A tyrosine sits near the end of the target's first helix, among phenylalanines, isoleucines and a leucine, offering both a ring to lean against and a hydroxyl for hydrogen bonding. The target is a class I SAM-dependent methyltransferase from Maribacter, and the binder is a helical miniprotein of 79 residues.

Target sequence: MFRFISFIKFYLTANNQHGIHSPFVYDYITKCLYQNKKLKLPISLKLVVKSITYFKYQSIFLVGDYKASEEVVEWHCPDISFIENNADVVLANISDLSNINLDFRNGSNDRMLLLDGIHKNKRNLESWKNLKSEHNVRVTIDMFYCGAVFFRKEQAKEHFKIRI

Starting binder: METRRERLRRIARKAAASLARNGGEDFDPELLRELRDLDEAELDEIIEEMMDDLVESMRRRAEEDPDNPYIKEFFELLQ

Backbone model:
Amino acid sequence: MFRFISFIKFYLTANNQHGIHSPFVYDYITKCLYQNKKLKLPISLKLVVKSITYFKYQSIFLVGDYKASEEVVEWHCPDISFIENNADVVLANISDLSNINLDFRNGSNDRMLLLDGIHKNKRNLESWKNLKSEHNVRVTIDMFYCGAVFFRKEQAKEHFKIRI
Amino acid sequence: METRRERLRRIARKAAASLARNGGEDFDPELLRELRDLDEAELDEIIEEMMDDLVESMRRRAEEDPDNPYIKEFFELLQ
Repeated sequence: MFRFISFIKFYLTANNQHGIHSPFVYDYITKCLYQNKKLKLPISLKLVVKSITYFKYQSIFLVGDYKASEEVVEWHCPDISFIENNADVVLANISDLSNINLDFRNGSNDRMLLLDGIHKNKRNLESWKNLKSEHNVRVTIDMFYCGAVFFRKEQAKEHFKIRI
Repeated sequence: METRRERLRRIARKAAASLARNGGEDFDPELLRELRDLDEAELDEIIEEMMDDLVESMRRRAEEDPDNPYIKEFFELLQ
């Protein structure tokens, strides 16, 4: 019930690329997210593999249960380094967010946090809403299954809901 | 002089009509702004009002685009 209503609210308020005026977000959507690579992976792993290729990320932090996906990620991204500090991209379930020590002050301006399960339950959705309000969070992209978070210092705070 | 209830019904009719035409793929920008301005309770009212139209629209979309992940998700969650 919660997830069904949350899905409908997402679907009624989401864009495709035609309503996006941010060059960064528009390019990410059109050149990465909408590209069909025919990957046989769960949606979160598809999104992170595509994003590693698009942004040319060199390192990833796989949090919690995602540590079991290391071989799959390495198979699709053979040059990636698996690290826990200052990774270019972090993949986590949002329920693990409080357990993540993310120091973005020392890292790349183009780092991404990809969060799975943002609409799974009321607690997760509240965590997503709270994250959007954090000072250092600049761009968020809610794709229902996952949320992407960017910390680009040059961008004004913007929050998108995108159907992929 | 539009009441709150009249406003929500107007938005629900617009959204239902848009869903009937294109499954909500390109909502008119004004309609999207109105939908995004609604609070949680108002969205709940809209969804209840338009549920039958929404289900019918998604059934038609499933025939046209059977591999669409959001359409699949809708029917999985509906059960």

At the start, the binder's third and fourth helices lie along that target helix, and the fourth also reaches target Y145 and the terminal I164. All structures and outcomes here are computed rather than measured, so real binding may differ. Each round is compared with the working design, the best one so far.

## Round 1: L77A

Binder L77, in the fourth helix, rests against target R3, F4 and F7. What is the expected binding outcome of L77A?

Prediction: Probably unchanged binding. Alanine reaches only target F4, which suggests that the leucine's other contacts add little here. The working design keeps L77.

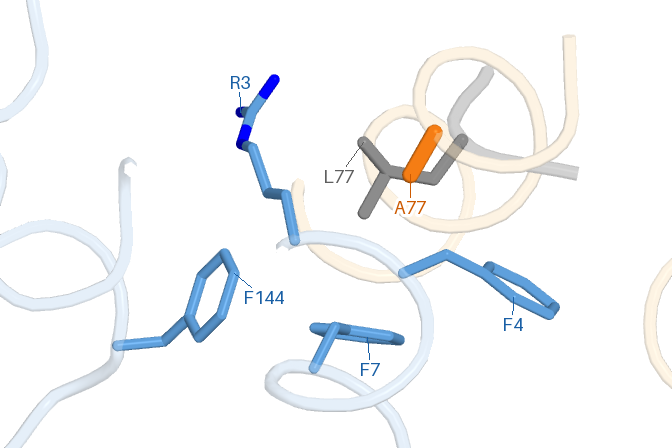
L77A beside target R3, F4 and F7, with the old side chain gray, the new one orange and target residues blue. Here and below, any dashes link polar atoms that lie close in one sampled model; some don't hold up in repeat predictions, and the text doesn't count them.

## Round 2: Y70L

Binder Y70 nestles among target F7, F10, Y11, Y145, R163 and I164, and hydrogen-bonds to the backbone of M143 and I164. Does Y70L improve complementarity at the interface?

Prediction: No, modelled binding worsens. Leucine retains only target F7 and Y11, while contacts elsewhere come and go. It probably cannot replace a ring that fills the pocket and a hydroxyl that can bond to the backbone. Y70 stays.

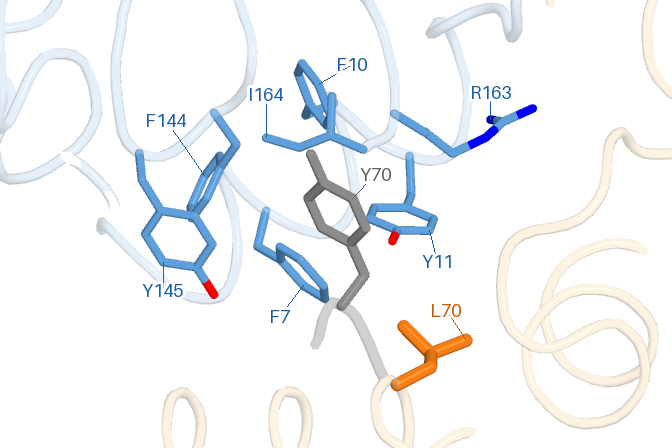
Y70L among target F7, F10, Y11, Y145, R163 and I164.

## Round 3: L43M

Binder L43, in the third helix, touches target K9. Is the L43M variant a poorer binder than the working design?

Prediction: No, it is expected to bind better. Methionine touches target L12 as well as K9, and binder L35 now meets L12 too. The longer, more flexible side chain may fit this nonpolar patch more closely. L43M is carried forward.

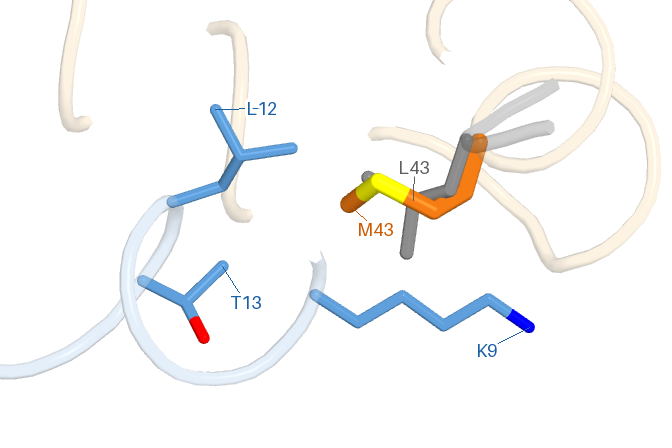
L43M with target K9, L12 and T13.

## Round 4: E40D

In the working design, binder E40 only grazes target K129. Is binding increased, decreased or unchanged by E40D?

Prediction: Unchanged, as computed. Aspartate forms a salt bridge with target K9, but binder L35 loses target L12, and the gain and loss may cancel. E40 remains.

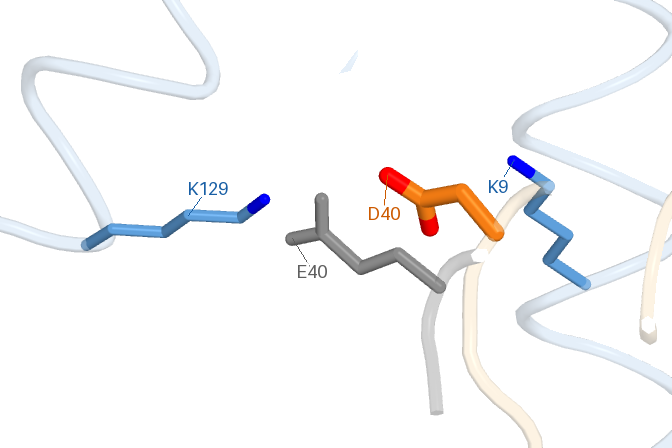
E40D with target K9 and K129.

## Round 5: L77V

Binder L77 still lies against target R3, F4 and F7. What should we expect of binding after L77V?

Prediction: Probably diminished binding. Valine holds only target F4, and binder M50 parts from target L12. Alanine gave up the same local contacts without penalty, so their loss alone does not explain the result. The substitution is set aside.

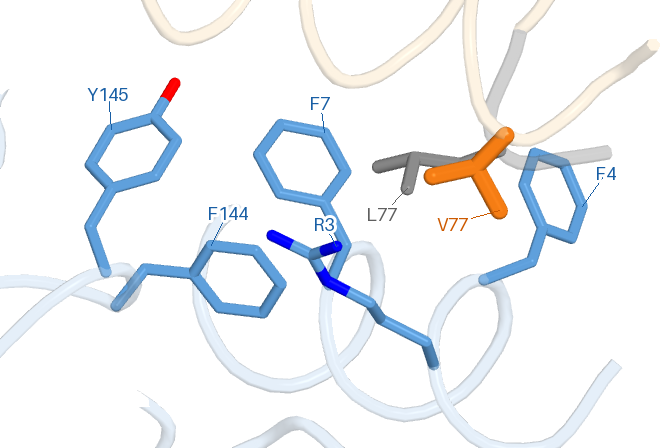
L77V near target R3, F4 and F7.

## Round 6: D44L

Binder D44, in the third helix, makes a salt bridge with target K9. Does D44L improve the fit between the proteins?

Prediction: Yes, predicted binding improves. Leucine settles against target I5. Elsewhere, binder E25 pairs with target R163, binder F27 moves from target L12 to N15 and G19, and binder R36 loses hydrogen bonds to target T13 and N15. Covering a nonpolar side chain may be worth more than the salt bridge, though the rearrangement could also contribute. D44L is kept.

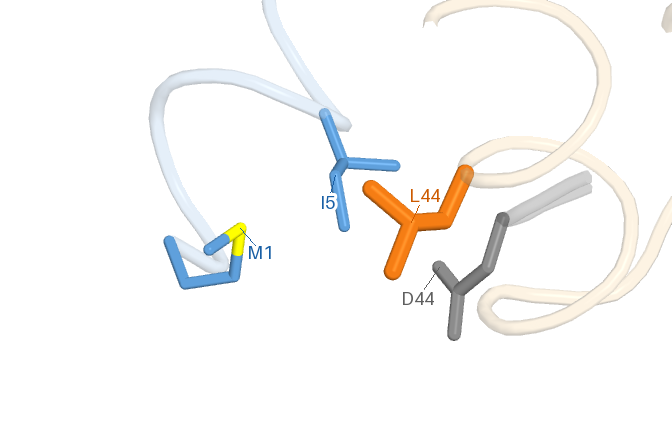
D44L with target M1 and I5, the two binders superimposed.

## Round 7: L77V and L78I

Binder L77 contacts target R3, F4 and F7, and its neighbour L78 shares F4. Is a variant with both L77V and L78I a poorer binder than the working design?

Prediction: No, it is modelled as a better one. Both new residues touch target F4. Binder M58 gains target F7 and binder N68 bonds to the backbone of target I164, while binder F27 leaves target G19.

The fourth helix may be seated more favourably. L77V alone fared worse, but that was before D44L, so neither substitution can take the credit. Both are carried forward.

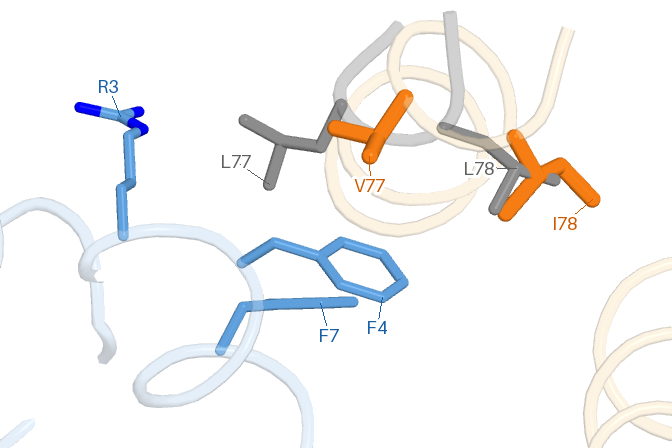
L77V and L78I beside target R3, F4 and F7.

## Round 8: R61L

Binder R61, in the third helix, lies close to another positive residue, target R163. How would you classify binding after R61L: increased, decreased or unchanged?

Prediction: Increased, in the model. Leucine merely brushes target Y11, so relief of charge repulsion is a likelier cause than its own packing. Binder F27 gains target T13 and A14, and binder I47 gains target F4, while binder E40 and Y70 lose target K122 and Y11, respectively. R61L joins the working design.

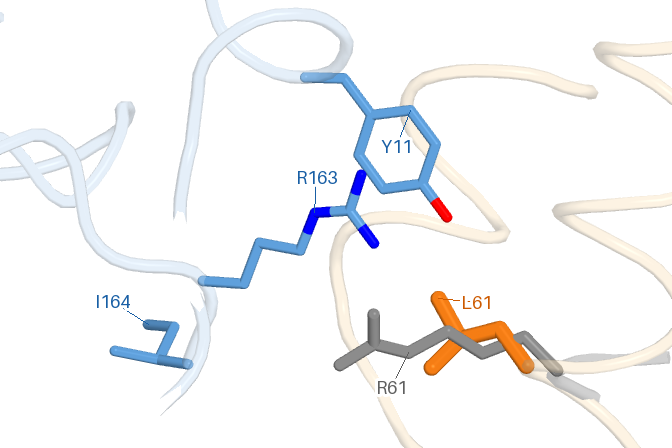
R61L with target Y11, R163 and I164.

## Round 9: F27Y and L38Y

Both positions lie in binder loops: F27 rests on target T13, A14 and N15, and L38 hydrogen-bonds through its backbone to target K9. What is the expected outcome of F27Y with L38Y?

Prediction: Probably greatly diminished binding. The binder shifts on the target. Its Y27 bonds to target N16, its Y38 finds no lasting partner, and its M43 loses target I5 and I8. The loops may not accommodate the extra bulk or polarity, but either substitution could be responsible. Neither is kept.

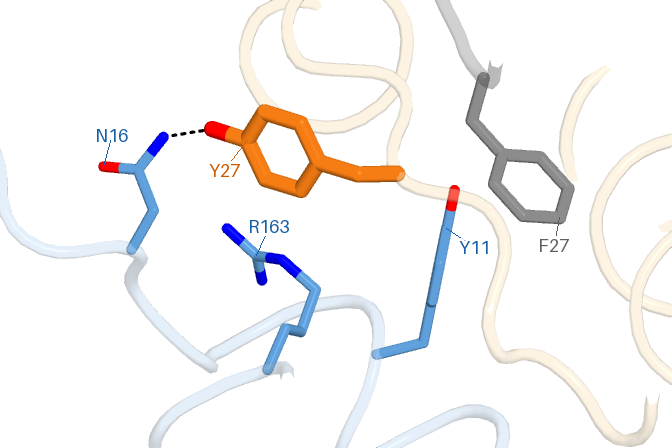
F27Y with target Y11, N16 and R163, the two binders superimposed.

## Round 10: E73R

Binder E73, in the fourth helix, forms a salt bridge with target R3, lies against F7, F144 and Y145, and hydrogen-bonds to Y145. Does E73R improve complementarity?

Prediction: No, computed binding worsens sharply. The variant cannot be placed reliably, so its contacts are unknown. Reversing the charge plausibly turns attraction to target R3 into repulsion. E73 stays.

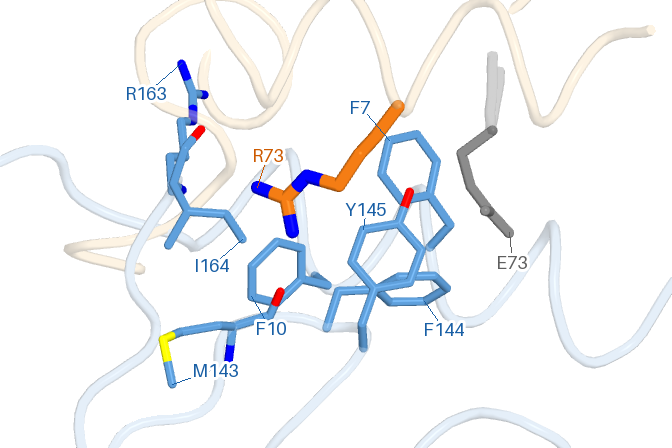
E73R in an overlay with target F7, F144 and Y145.

## Round 11: D26E

Binder D26 sits in a loop and has no consistent contact with the target. Is the D26E variant a poorer binder than the working design?

Prediction: No, it is expected to be about equivalent. The longer glutamate reaches target H21 and hydrogen-bonds to it. Holding a flexible side chain still may cost about as much as this contact returns. D26 is retained.

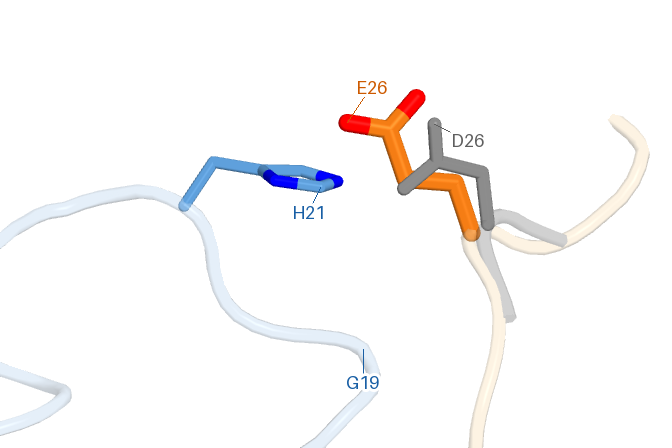
D26E with target G19 and H21.

## Round 12: L19F

Binder L19, in the first helix, leans on target Y11 and L12. Does L19F leave binding increased, decreased or unchanged?

Prediction: Decreased, as modelled. Phenylalanine keeps those partners and adds target R163, and binder E25 meets target N16. The added contacts do not explain the decline, though the ring may fit awkwardly. L19 stays.

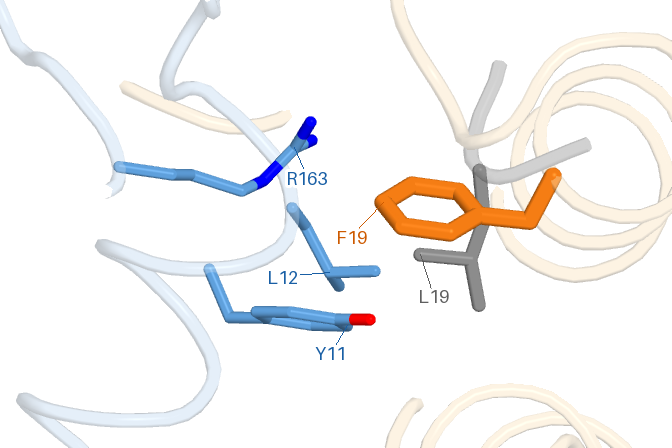
L19F with target Y11, L12 and R163.

## Round 13: E40Q and M50I

In the third helix, binder E40 now touches target I5, and binder M50 touches target L12. What binding outcome do you expect from E40Q with M50I?

Prediction: Probably much weaker binding. No dependable arrangement of the complex emerges. Losing a negative charge near a lysine-bearing surface could matter, as could replacing flexible methionine with a branched residue, but the effects cannot be separated. Both substitutions are dropped.

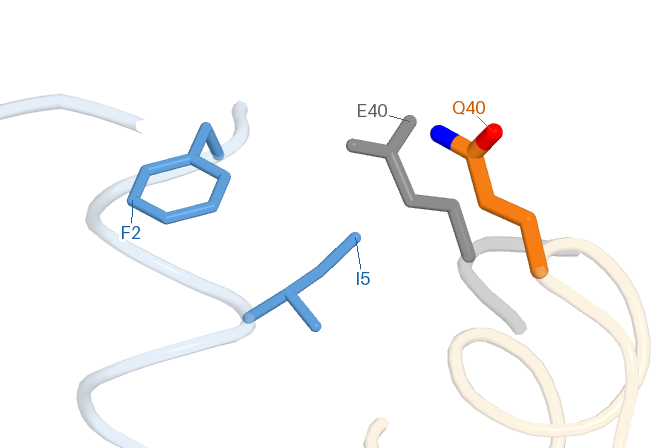
E40Q in an overlay with target F2 and I5.

## Round 14: E73K

Binder E73 still pairs with target R3, beside F7, F144 and Y145. Does E73K make the surfaces a better match?

Prediction: No, binding is predicted to be far worse, and the binder's placement is uncertain. Lysine and arginine differ in shape but share a charge, which strengthens the inference that a positive residue is unwelcome near target R3. The glutamate is retained.

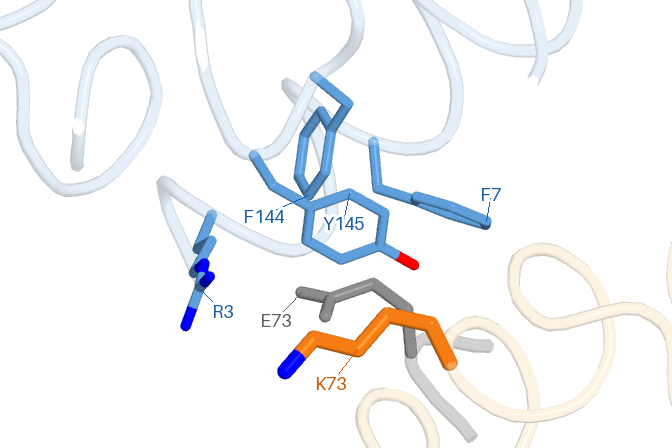
E73K with target R3, F7, F144 and Y145.

## Round 15: I78V

Binder I78, near the chain's end, touches target F4. Is the I78V variant a poorer binder than the working design?

Prediction: No, it is computed to bind about equally well. Valine still reaches target F4, so isoleucine's extra carbon seems dispensable. The working design keeps I78.

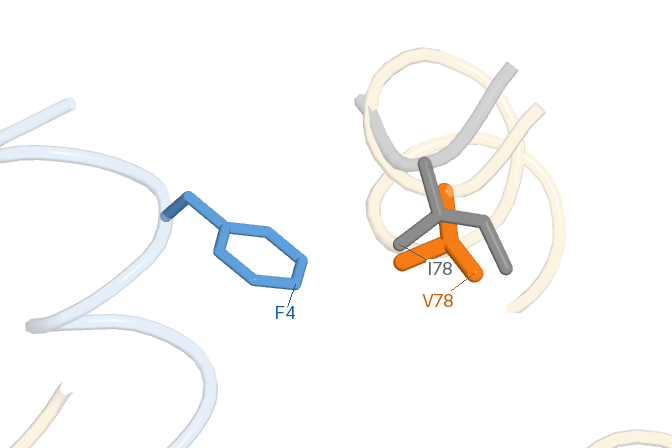
I78V beside target F4.

## Round 16: L35K

Binder L35, in the second helix, sits against target L12 and T13. Would you class binding after L35K as increased, decreased or unchanged?

Prediction: Greatly decreased, in the model. Lysine makes no stable contact and the binder shifts, its L19 losing target Y11 and its F27 losing target T13 and A14. Burying a charge against this largely nonpolar patch is probably too costly. L35 stays.

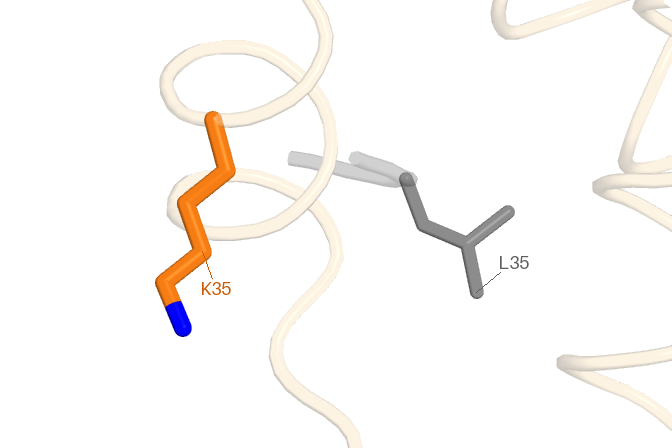
L35K with the two binders superimposed and no target residue drawn.

## Round 17: E40D

Binder E40 lies against target I5, a different setting from round 4. What is the expected outcome of E40D now?

Prediction: Probably unchanged binding. Aspartate keeps the contact with target I5. The backbone of binder N22 gains a hydrogen bond to target R163, while that of binder R36 loses its bond to target K9. Either acid appears to serve, and E40 remains.

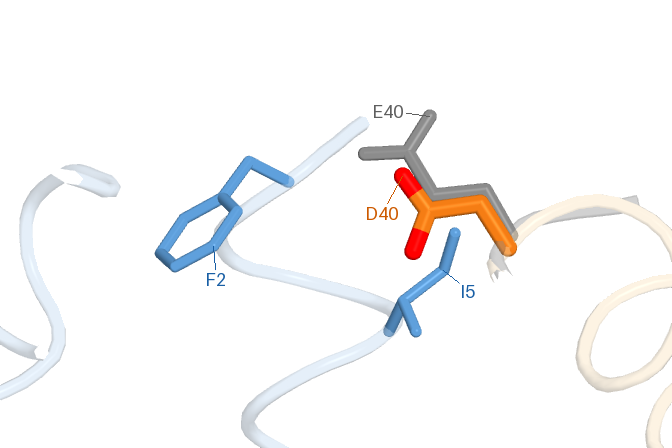
E40D with target F2 and I5.

## Round 18: L35F

Binder L35 still covers target L12 and T13. Does L35F improve complementarity there?

Prediction: No, expected binding worsens. Phenylalanine touches the same residues, but binder F27 loses target A14, and the backbones of binder R36 and L38 let go of target K9. The larger ring may push the neighbouring segment out of place. The leucine is kept.

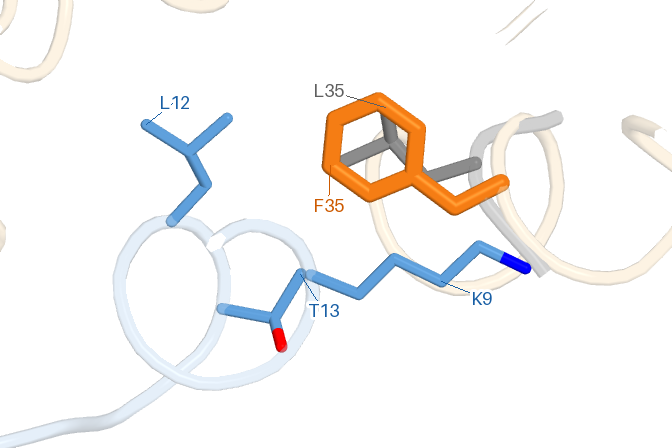
L35F with target K9, L12 and T13.

## What this target wants

The best design overall is the working design from round 8, carrying L43M, D44L, R61L, L77V and L78I. It is predicted to bind far better than the starting binder, and its interface is modelled with confidence.

Final binder: METRRERLRRIARKAAASLARNGGEDFDPELLRELRDLDEAEMLEIIEEMMDDLVESMRRLAEEDPDNPYIKEFFEVIQ

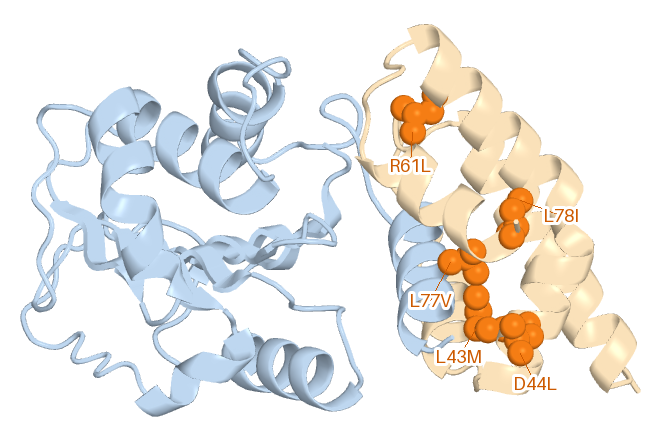
The whole final complex, with the target pale blue, the binder pale orange and side chains that differ from the start as orange spheres.

The predictions favor a continuous nonpolar surface along the target's first helix. Binder M43, L44 and I47 surround target I5, binder L54 and M58 continue along I8, F7 and Y11, and binder F74, V77 and I78 cover target F4. Binder L19, L35 and M50 gather around target L12, with binder F27 just beyond. Size seems to matter here: leucine is favored over phenylalanine at binder positions 19 and 35, and strongly over lysine at 35.

Near the target's Y145 and C-terminus, the predictions favor specific polar chemistry. Binder position 70 does better with tyrosine, which supplies a ring and hydrogen bonds, than with leucine. Position 73 favors glutamate opposite target R3, and position 61 favors leucine over arginine beside target R163. There is more freedom at binder positions 26 and 40, where either acid serves, and at 78, where valine matches isoleucine.

The changes to avoid, on these predictions, are positive charges facing the target's arginines, added bulk or charge around target L12, and the pairs F27Y with L38Y and E40Q with M50I.